Substitutions in an antibody Fv against a MerR family regulator

The target was a MerR family transcriptional regulator from Pseudomonadota, possibly a single domain of it.

Target sequence: MKIGELAHLSGLTPSRIRFYERIGLLKTVDRRPNGYRTYPQQAVMILGLITTAQRAGFTLDEIRTLLPPDLEHWTMLY

Starting Fv, numbered sequentially along each chain: VH: QVQLQQSGPELVRPGVSVKISCKGSGYNSKKSSIHWVKQSHAESLEWIGVIVPSNGNTNYNQKFKDKATMTVDISSSTAYLELARLTSEDSAIYYCARASITLLGFGYWGQGTLVTVSS VL: DIVMTQTPKFLLVSAGDKVTITCKASQSPGLPVTWYQQKPGQSPKLLIYYTSNRYTGVPDRFTGSGYGTDFTFTISTVQAEDLAVYFCQQEYSNPPTFGGGTKVEIK

Predicted complex (target, then binder):
């Protein structure tokens, strides 16, 4: 999906999404030849996890450190 | 395995305080947040707040800011909710719930603690 | 606060019936929405997270969907064991808020 659709589905601004990418929190980004980014469906859930963790009181550094390894493990919990 | 065991029911008089405990076994404090939820009746759930044990950060629902105090004792893997200056409106079942940084929603809940404030 | 308006408040159904519960958020965006089941005398259990994902061990008769401010939870063929109160929840804006609940009873 394009950044506009991702922003709509996540309730975030495009600039906020790009901020998360820049600081390494959003790690699933594909680039198109025209310079536009496309995002996999998982990006919507990842943004939900990031924003929920921030509101709970996790720091951005904690989220960056803890989130990727545990995302792989949550699919095994089903 | 995450299991949340809450302290037993409380019957108290108006104006006193109560402190509810929530002990987790197998708890990973770095990835977890502990939430507290009030259930006044079968169809009324209210979020009280959240505490992140690894850094001590708390966020309270503004409605409960002057009512509730959340703490954690990491060495015993126990979270606490203290409710101050109780009134009959505070009579409810209080739940602790655990969320993980990797799962949206509250995946694990304690059994609940009934607090009854007698007039 | 985001108000989650849940309808209906009460359903009396027969086993095998389809149950549909609606949750409307007072403001957009309404993602993620979580659904809980609370059986009599028990604590809530997570059924659906992120609007449409079933939690581990949740039967496929339970589904969730929705977009924007409008969310739906469905039990395709209700069973006697599904007697419970069902709650929606939002947690993308503090404070997290719950719907008023839907009590499902089986004839």
């Amino acid at each position: 999906m394009k950044i506009g659709e991702l922003a709509h589905l996540s309730g975030l601004t495009p600039s906020r999404i790009r901020f998360y990418e820049r600081i390494g929190l959003l790690k699933t980004v594909d680039r198109r030849p025209n310079g536009y980014r496309t995002y996999p469906q998982q990006a919507v859930m990842i943004l939900g996890l990031i924003t929920t963790a921030q509101r709970a009181g996790f720091t951005l550094d904690e989220i960056r450190t803890l989130l990727p390894p545990d995302l792989e493990h949550w699919t095994m919990l089903y | 395995q995450v299991q949340l065991q809450q302290s037993g029911p409380e019957l108290v008089r108006p104006g006193v305080s109560v402190k509810i405990s929530c002990k987790g076994s197998g708890y990973n404090s770095k990835k977890s947040s502990i939430h507290w939820v009030k259930q006044s009746h079968a169809e009324s759930l209210e979020w009280i707040g959240v505490i992140v044990p690894s850094n001590g950060n708390t966020n309270y629902n503004q409605k409960f800011k002057d009512k509730a105090t959340m703490t954690v004792d990491i060495s015993s893997s126990t979270a606490y909710l203290e409710l101050a200056r109780l009134t009959s409106e505070d009579s409810a079942i209080y739940y602790c719930a655990r969320a993980s940084i990797t799962l949206l929603g509250f995946g694990y809940w304690g059994q609940g603690t009934l607090v009854t404030v007698s007039s | 606060d985001i108000v989650m308006t849940q309808t209906p408040k009460f359903l009396l159904v027969s086993a095998g019936d389809k149950v549909t519960i609606t949750c409307k958020a007072s403001q957009s965006p309404g993602l993620p929405v979580t659904w809980y089941q609370q059986k009599p005398g028990q604590s809530p259990k997570l059924l659906i997270y992120y609007t449409s994902n079933r939690y581990t061990g949740v039967p496929d008769r339970f589904t969730g969907s929705g977009y924007g401010t409008d969310f739906t939870f469905t039990i395709s063929t209700v069973q006697a064991e599904d007697l419970a109160v069902y709650f929606c929840q939002q947690e993308y804006s503090n404070p997290p808020t719950f719907g008023g609940g839907t009590k499902v009873e089986i004839k």

Every structure and every effect on binding described here came from computation rather than experiment.

1. We began with heavy N55->V + heavy L104->I. Heavy N55 had hydrogen-bonded to target E62 and the G57 backbone, while heavy L104 lay against target L49 and T52. When binding was modelled, the result was a large loss relative to the starting design. The variant could not be placed reliably on the target. Valine cannot make asparagine's side-chain hydrogen bonds, which may have mattered.

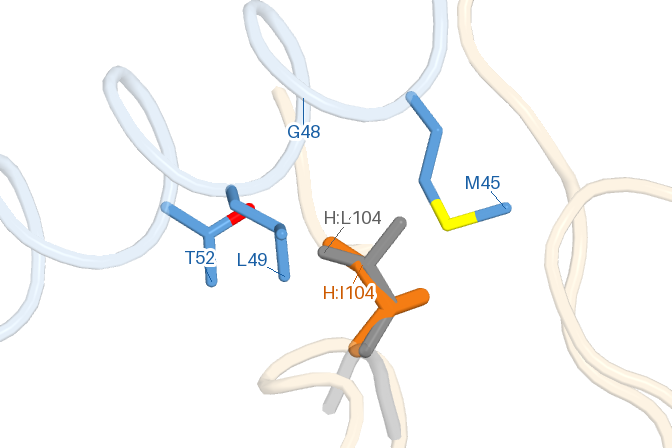
Heavy L104->I is overlaid on the earlier pose near target M45, G48, L49 and T52, with the old side chain gray, the new one orange and the target blue. Here and below, any dashes link polar atoms that lie close in one sampled model; the text counts only contacts that most of the models share.

2. Next came heavy S32->D + heavy L104->F. The serine only grazed target F58, and the leucine touched target L49 and T52. The pair enhanced predicted affinity and became the working design. Heavy D32 stayed peripheral, but heavy F104 spread across target M45, G48 and L49 and hydrogen-bonded through its backbone to Y78, although light Y50 lost target V44. A broad ring plausibly suited this nonpolar helix face, but neither substitution was tested alone.

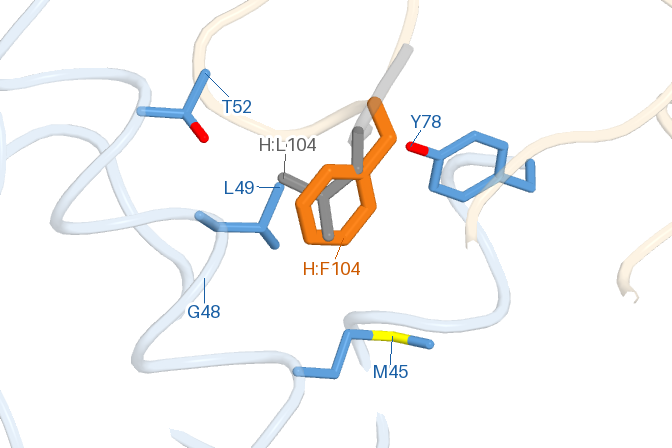
Heavy L104->F is shown with target M45, G48, L49, T52 and Y78.

3. Consider heavy S33->L + heavy I101->S + heavy T102->I. Heavy S33 had rested on target F58, heavy I101 among target A53, F58, I63, L66 and L67, and heavy T102 against target L67 and L77. The target was predicted to find this a far looser partner. No dependable complex emerged. A small polar serine would probably leave the hydrophobic patch around heavy I101 unfilled.

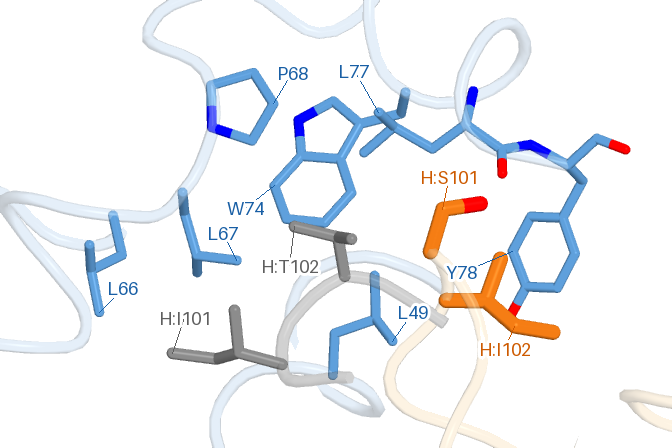
Heavy I101->S + heavy T102->I is overlaid on the earlier pose near target L66, L67, W74 and L77.

4. In heavy K31->D + heavy V50->Y + light Y92->P, the original residues had touched target L66, A56, and S10 and R55, respectively. The computed result was a large loss, and the binding position was uncertain. Aspartate offers less carbon to pack against leucine, tyrosine could crowd a valine's space, and proline constrains a loop; any might have contributed.

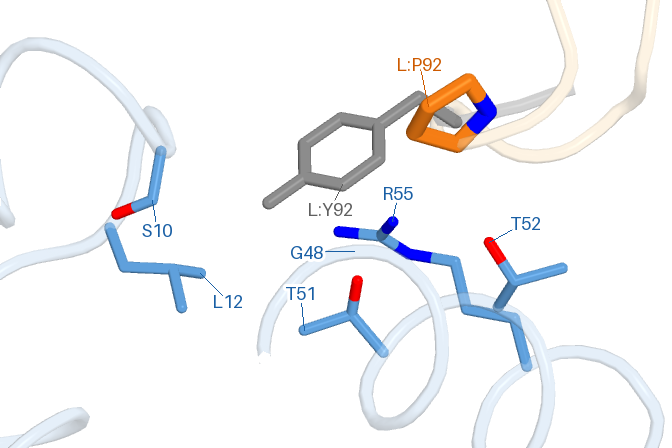
Light Y92->P is overlaid on the earlier pose near target S10, T52 and R55.

5. We turned to heavy D32->I + heavy I101->F. The aspartate skimmed target F58, and the isoleucine occupied the patch around target F58, I63 and L66. These substitutions sharply reduced predicted affinity, leaving no trustworthy model of the complex. Phenylalanine is hydrophobic too, so if heavy position 101 was responsible, size or shape was the likely problem.

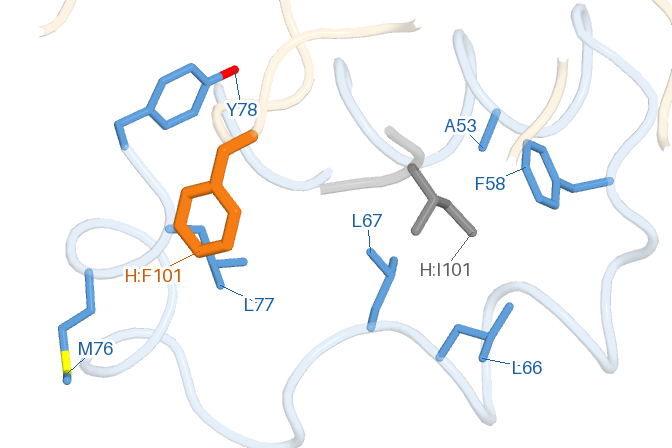
Heavy I101->F is overlaid on the earlier pose near target A53, F58, L66 and L67.

6. Heavy V50->I + heavy V52->M + light Y50->F replaced residues lying against target A56, G57 and F58, and M45, respectively. The modelled variant was a much looser partner, with no settled placement. Both valines sat close to the turn at the end of a target helix, where longer side chains may not have fitted.

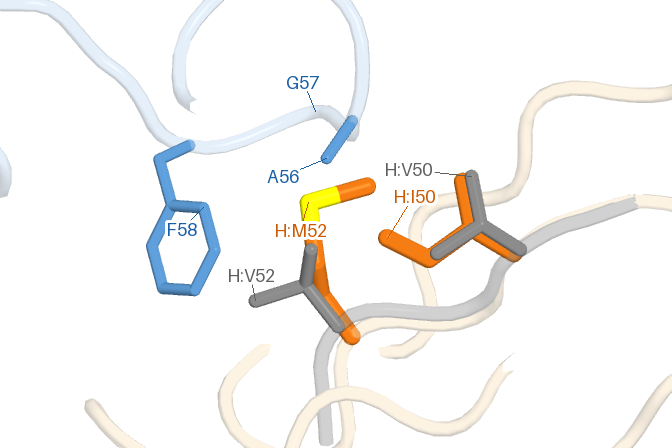
Heavy V52->M + heavy V50->I is overlaid on the earlier pose beside target A56, G57 and F58.

7. Then came light P32->K + light Y50->F + light P96->D. Neither proline had touched the target consistently, and the tyrosine lay against target M45. The predicted result was a gain, and this became the working design. Light K32 hydrogen-bonded to target T51, T52 and the G48 backbone, light F50 covered target V44 and M45, and light D96 formed a salt bridge with target R55. Light S93 also engaged that arginine. Giving two idle positions polar partners probably helped, though the credit could not be divided.

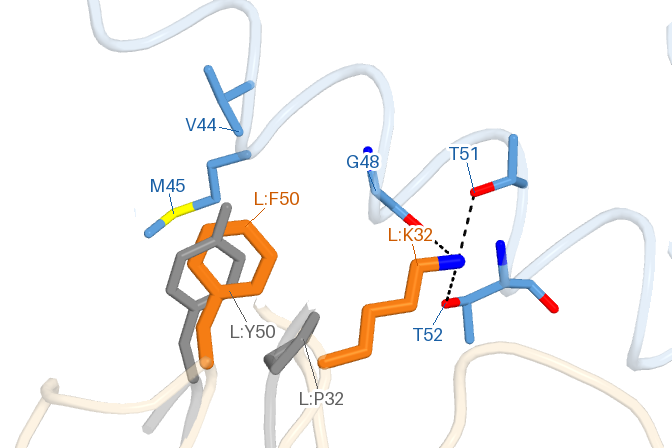
Light Y50->F + light P32->K is shown with target V44, M45, G48, T51 and T52.

8. Light Y49->A + light Y92->R replaced a framework tyrosine touching target Y78 and a loop tyrosine hydrogen-bonded to target G11 and R55. The pair was roughly neutral for predicted affinity and was not kept. Light A49 made no lasting contact, while light R92 preserved the hydrogen bonds. The bond to target R55 came from the binder's backbone, which may explain why the ring was dispensable.

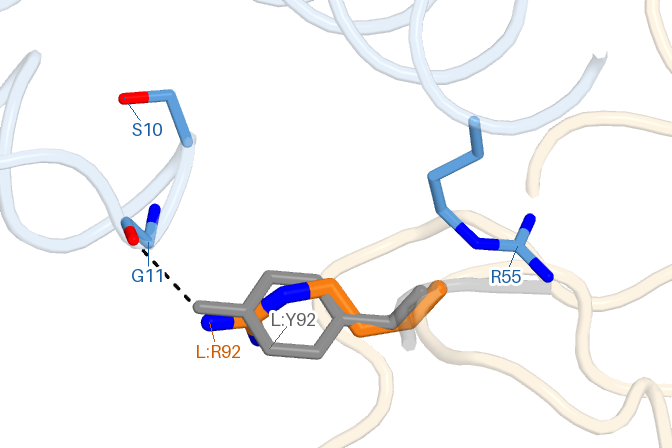
Light Y92->R is shown with target S10, G11 and R55.

9. Now take heavy K31->F + heavy F104->I + light E91->W. Heavy K31 had touched target L66, heavy F104 had met target M45, G48, L49 and Y78, and the light E91 backbone had bonded to target R55. The target was expected to find this a far looser partner. Heavy F31 and light W91 kept the old contacts, the tryptophan adding target T52. But heavy I104 lost target M45 and Y78, and light K32 lost its bond to target G48. Poorer coverage of that helix was a plausible cause.

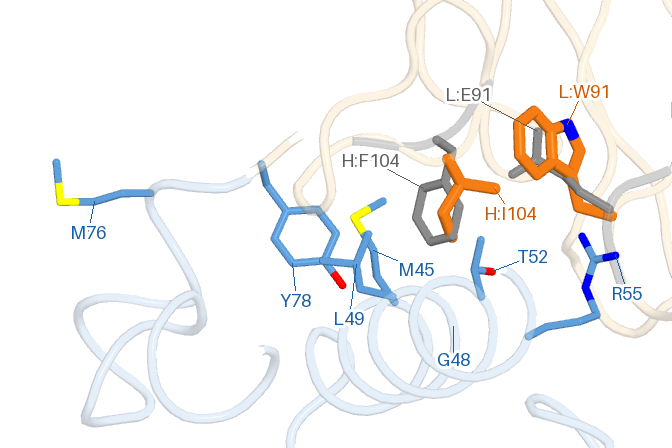
Heavy F104->I + light E91->W is shown with target M45, G48, L49, T52, R55 and Y78.

10. Light S93->D + light N94->D changed residues that both hydrogen-bonded to target R55, the serine through its backbone. The computed result was approximate parity, so the working design stood. Light D93 kept the backbone bond, and light D94 formed a salt bridge. With light D96 already paired to that arginine, more negative charge apparently added little.

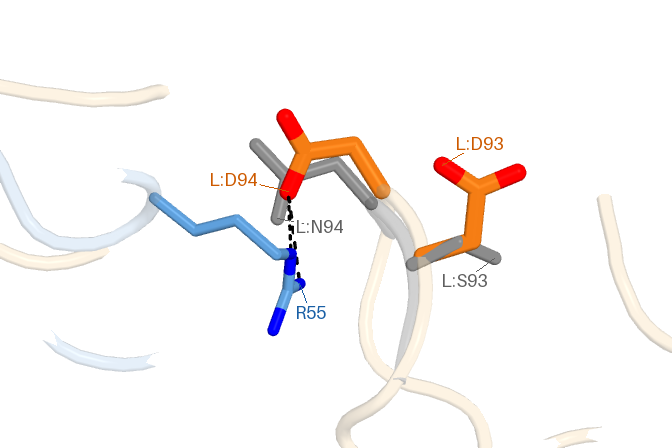
Light S93->D + light N94->D is shown beside target R55.

11. In heavy I101->V + light F50->Y, the isoleucine had spanned target A53, F58, I63, L66 and L67, and the phenylalanine target V44 and M45. The substitutions reduced predicted affinity. Heavy V101 retained only target L66, whereas light Y50 traded packing against target V44 for a bond to its backbone. Valine, one carbon shorter, probably underfilled the patch.

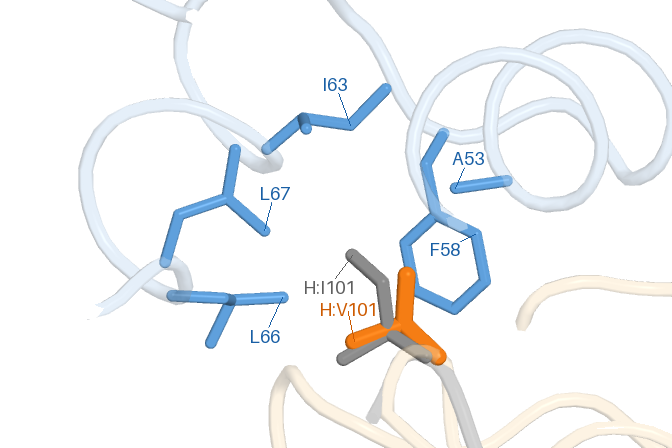
Heavy I101->V is shown with target A53, F58, I63, L66 and L67.

12. Heavy I101->L + light Y49->S + light Y55->G altered that same isoleucine, the tyrosine against target Y78, and a tyrosine without regular contact. The modelled variant was a looser partner. None of the new residues touched the target consistently. Leucine matches isoleucine in size but branches differently, suggesting that the patch was selective for shape, although the light substitutions could also have shifted the fit.

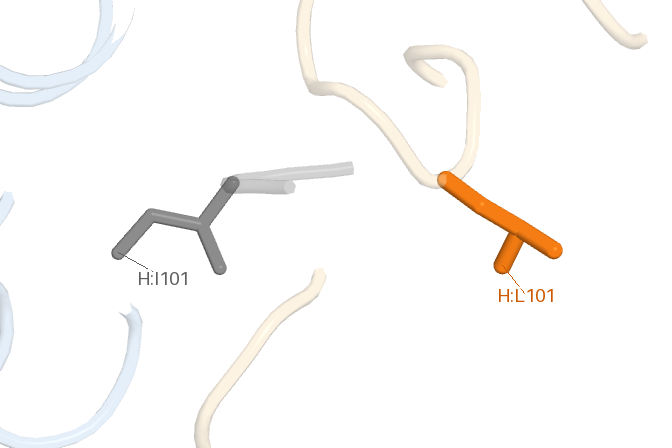
Heavy I101->L is shown with the old binder laid onto the new pose, with no target residue near enough to draw.

13. We moved to heavy G105->W + light T56->Y + light S93->W. Of the original residues, only the serine had a persistent contact, its backbone bond to target R55. The predicted result was a large loss. Light W93 merely brushed the arginine, and the other new rings found no partner. The contacts hardly explained so large a drop; tryptophan in place of glycine may have distorted the heavy CDR3 loop.

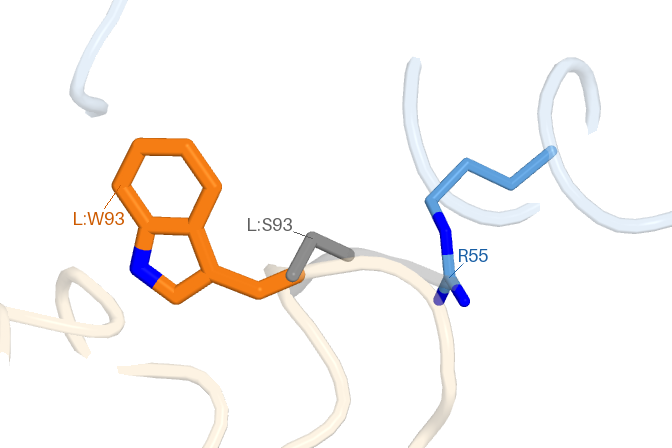
Light S93->W is shown beside target R55.

14. Heavy S33->D + heavy N55->R + heavy F104->Y changed the contacts with target F58, with G57 and E62, and with M45, G48, L49 and Y78, respectively. The combination greatly reduced predicted affinity, and no convincing arrangement was found. Arginine might in principle have paired with target E62, but it is much longer than asparagine, and the other substitutions brought polar groups to nonpolar surfaces.

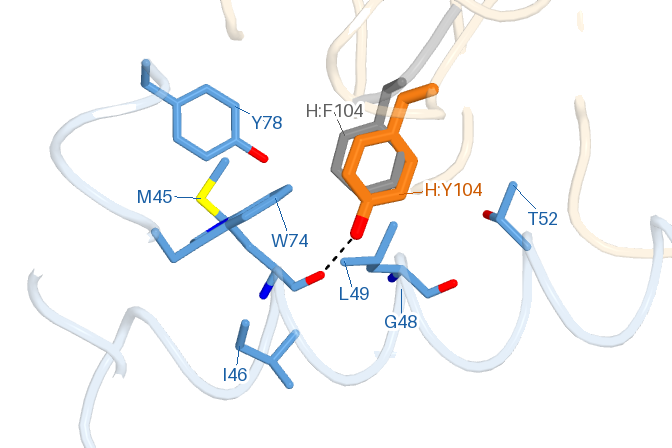
Heavy F104->Y is shown with target M45, G48, L49, T52 and Y78.

15. Next was light N53->T + light Y92->P + light D96->N. Light N53 had glanced off target M45, light Y92 had bonded to target G11 and R55, and light D96 had supplied the salt bridge to target R55. The target was predicted to find this a looser partner. Light T53 and N96 made no regular contact, and light P92 kept only its bond to the arginine, which light E91, S93 and N94 all released. Losing the charge or reshaping the loop could have unravelled this network.

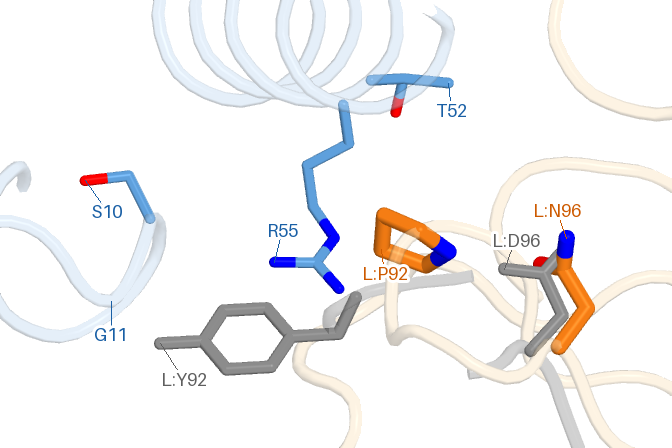
Light Y92->P + light D96->N is shown with target S10, G11, T52 and R55.

16. In light G30->A + light Y49->A + light Y92->R, the glycine had scarcely reached target L9, while the tyrosines had met target Y78, and G11 and R55, respectively. The computed result was a gain, making this the working design. Light A30 nestled against target S10, light A49 only skimmed target Y78, and light R92 kept the hydrogen bonds. Since the other two substitutions had been neutral together in variant 8, light G30->A appeared to make the difference, perhaps by filling a small gap or steadying the loop.

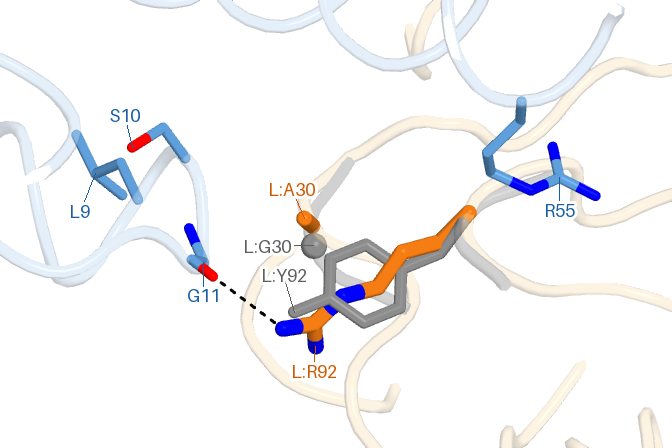
Light Y92->R + light G30->A is shown with target L9, S10, G11 and R55.

17. Heavy D32->Y + heavy L103->E + light N53->F replaced residues that grazed target F58, lay against L77 and Y78, and touched Y78, respectively. The set was about neutral for predicted affinity and was not adopted. Heavy Y32 remained marginal, light F53 kept target Y78, and heavy E103 gave up close packing. New hydrogen bonds elsewhere, including heavy S54 to target E62, may have compensated.

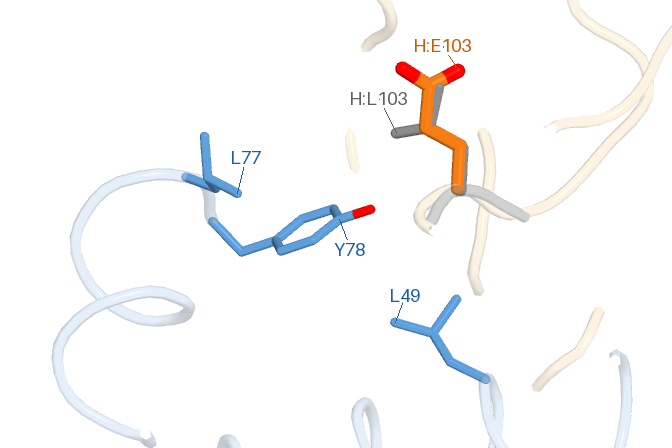
Heavy L103->E is shown with target L49, L77 and Y78.

18. In heavy N57->H + light E91->L + light N94->R, heavy N57 had bonded to the target G57 backbone, the light E91 backbone had bonded to target R55, and light N94 had brushed that arginine. The modelled variant was a far looser partner. Heavy H57 preserved its contacts and light R94 reached the target R55 backbone, but light L91 lost its bond, as did light K32 with target G48. Removing an acid and adding a base near target R55 was probably unfavorable.

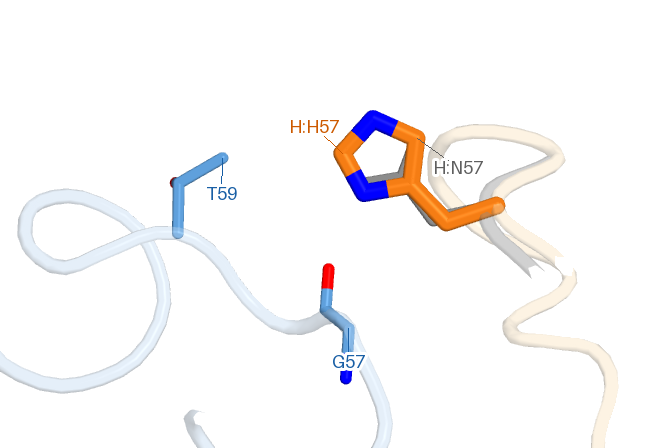
Heavy N57->H is shown with target G57 and T59.

The best design was variant 16, carrying heavy S32->D + heavy L104->F + light G30->A + light P32->K + light Y49->A + light Y50->F + light Y92->R + light P96->D. It was predicted to bind far better than the starting design, with a confidently modelled interface.

Final sequence: VH: QVQLQQSGPELVRPGVSVKISCKGSGYNSKKDSIHWVKQSHAESLEWIGVIVPSNGNTNYNQKFKDKATMTVDISSSTAYLELARLTSEDSAIYYCARASITLFGFGYWGQGTLVTVSS VL: DIVMTQTPKFLLVSAGDKVTITCKASQSPALKVTWYQQKPGQSPKLLIAFTSNRYTGVPDRFTGSGYGTDFTFTISTVQAEDLAVYFCQQERSNPDTFGGGTKVEIK

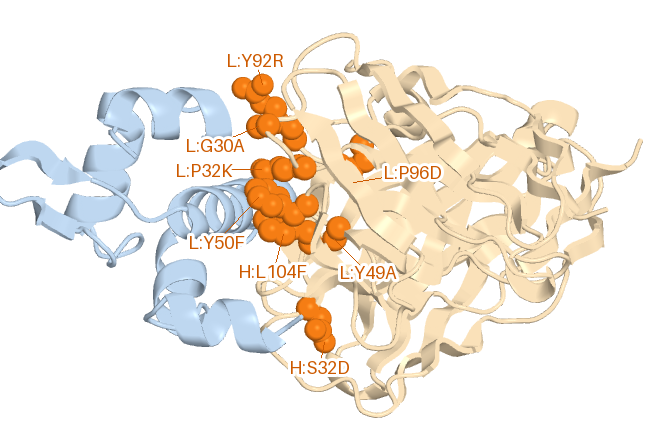
The final complex is shown with the target pale blue, the binder pale orange and the side chains that differ from the start as orange spheres.

So what did this target want? Because substitutions came in groups, most preferences were inferences. The predictions favored well-fitted hydrophobic side chains on heavy CDR3: isoleucine at 101 for the patch formed by target A53, F58, I63, L66 and L67, and phenylalanine at 104 across target M45, G48 and L49, with light F50 alongside. Along target R55 to E62, they favored compact heavy S33, V50 and V52, with heavy N55, N57 and N59 supplying hydrogen bonds.

On the light chain, they favored lysine at 32 for target G48, T51 and T52, alanine at 30 against target S10, and aspartate at 96 for target R55, supported by backbone bonds from light 91 to 93. Heavy 32 and light 49 appeared tolerant, and extra acids at light 93 and 94 brought no predicted benefit.

The changes to avoid were those seen only in variants with weaker predicted binding: any tested replacement of heavy I101, S33 or N55, isoleucine or tyrosine at heavy 104, larger residues at heavy 50 and 52, proline at light 92, and removal of the acid at light 91 or 96.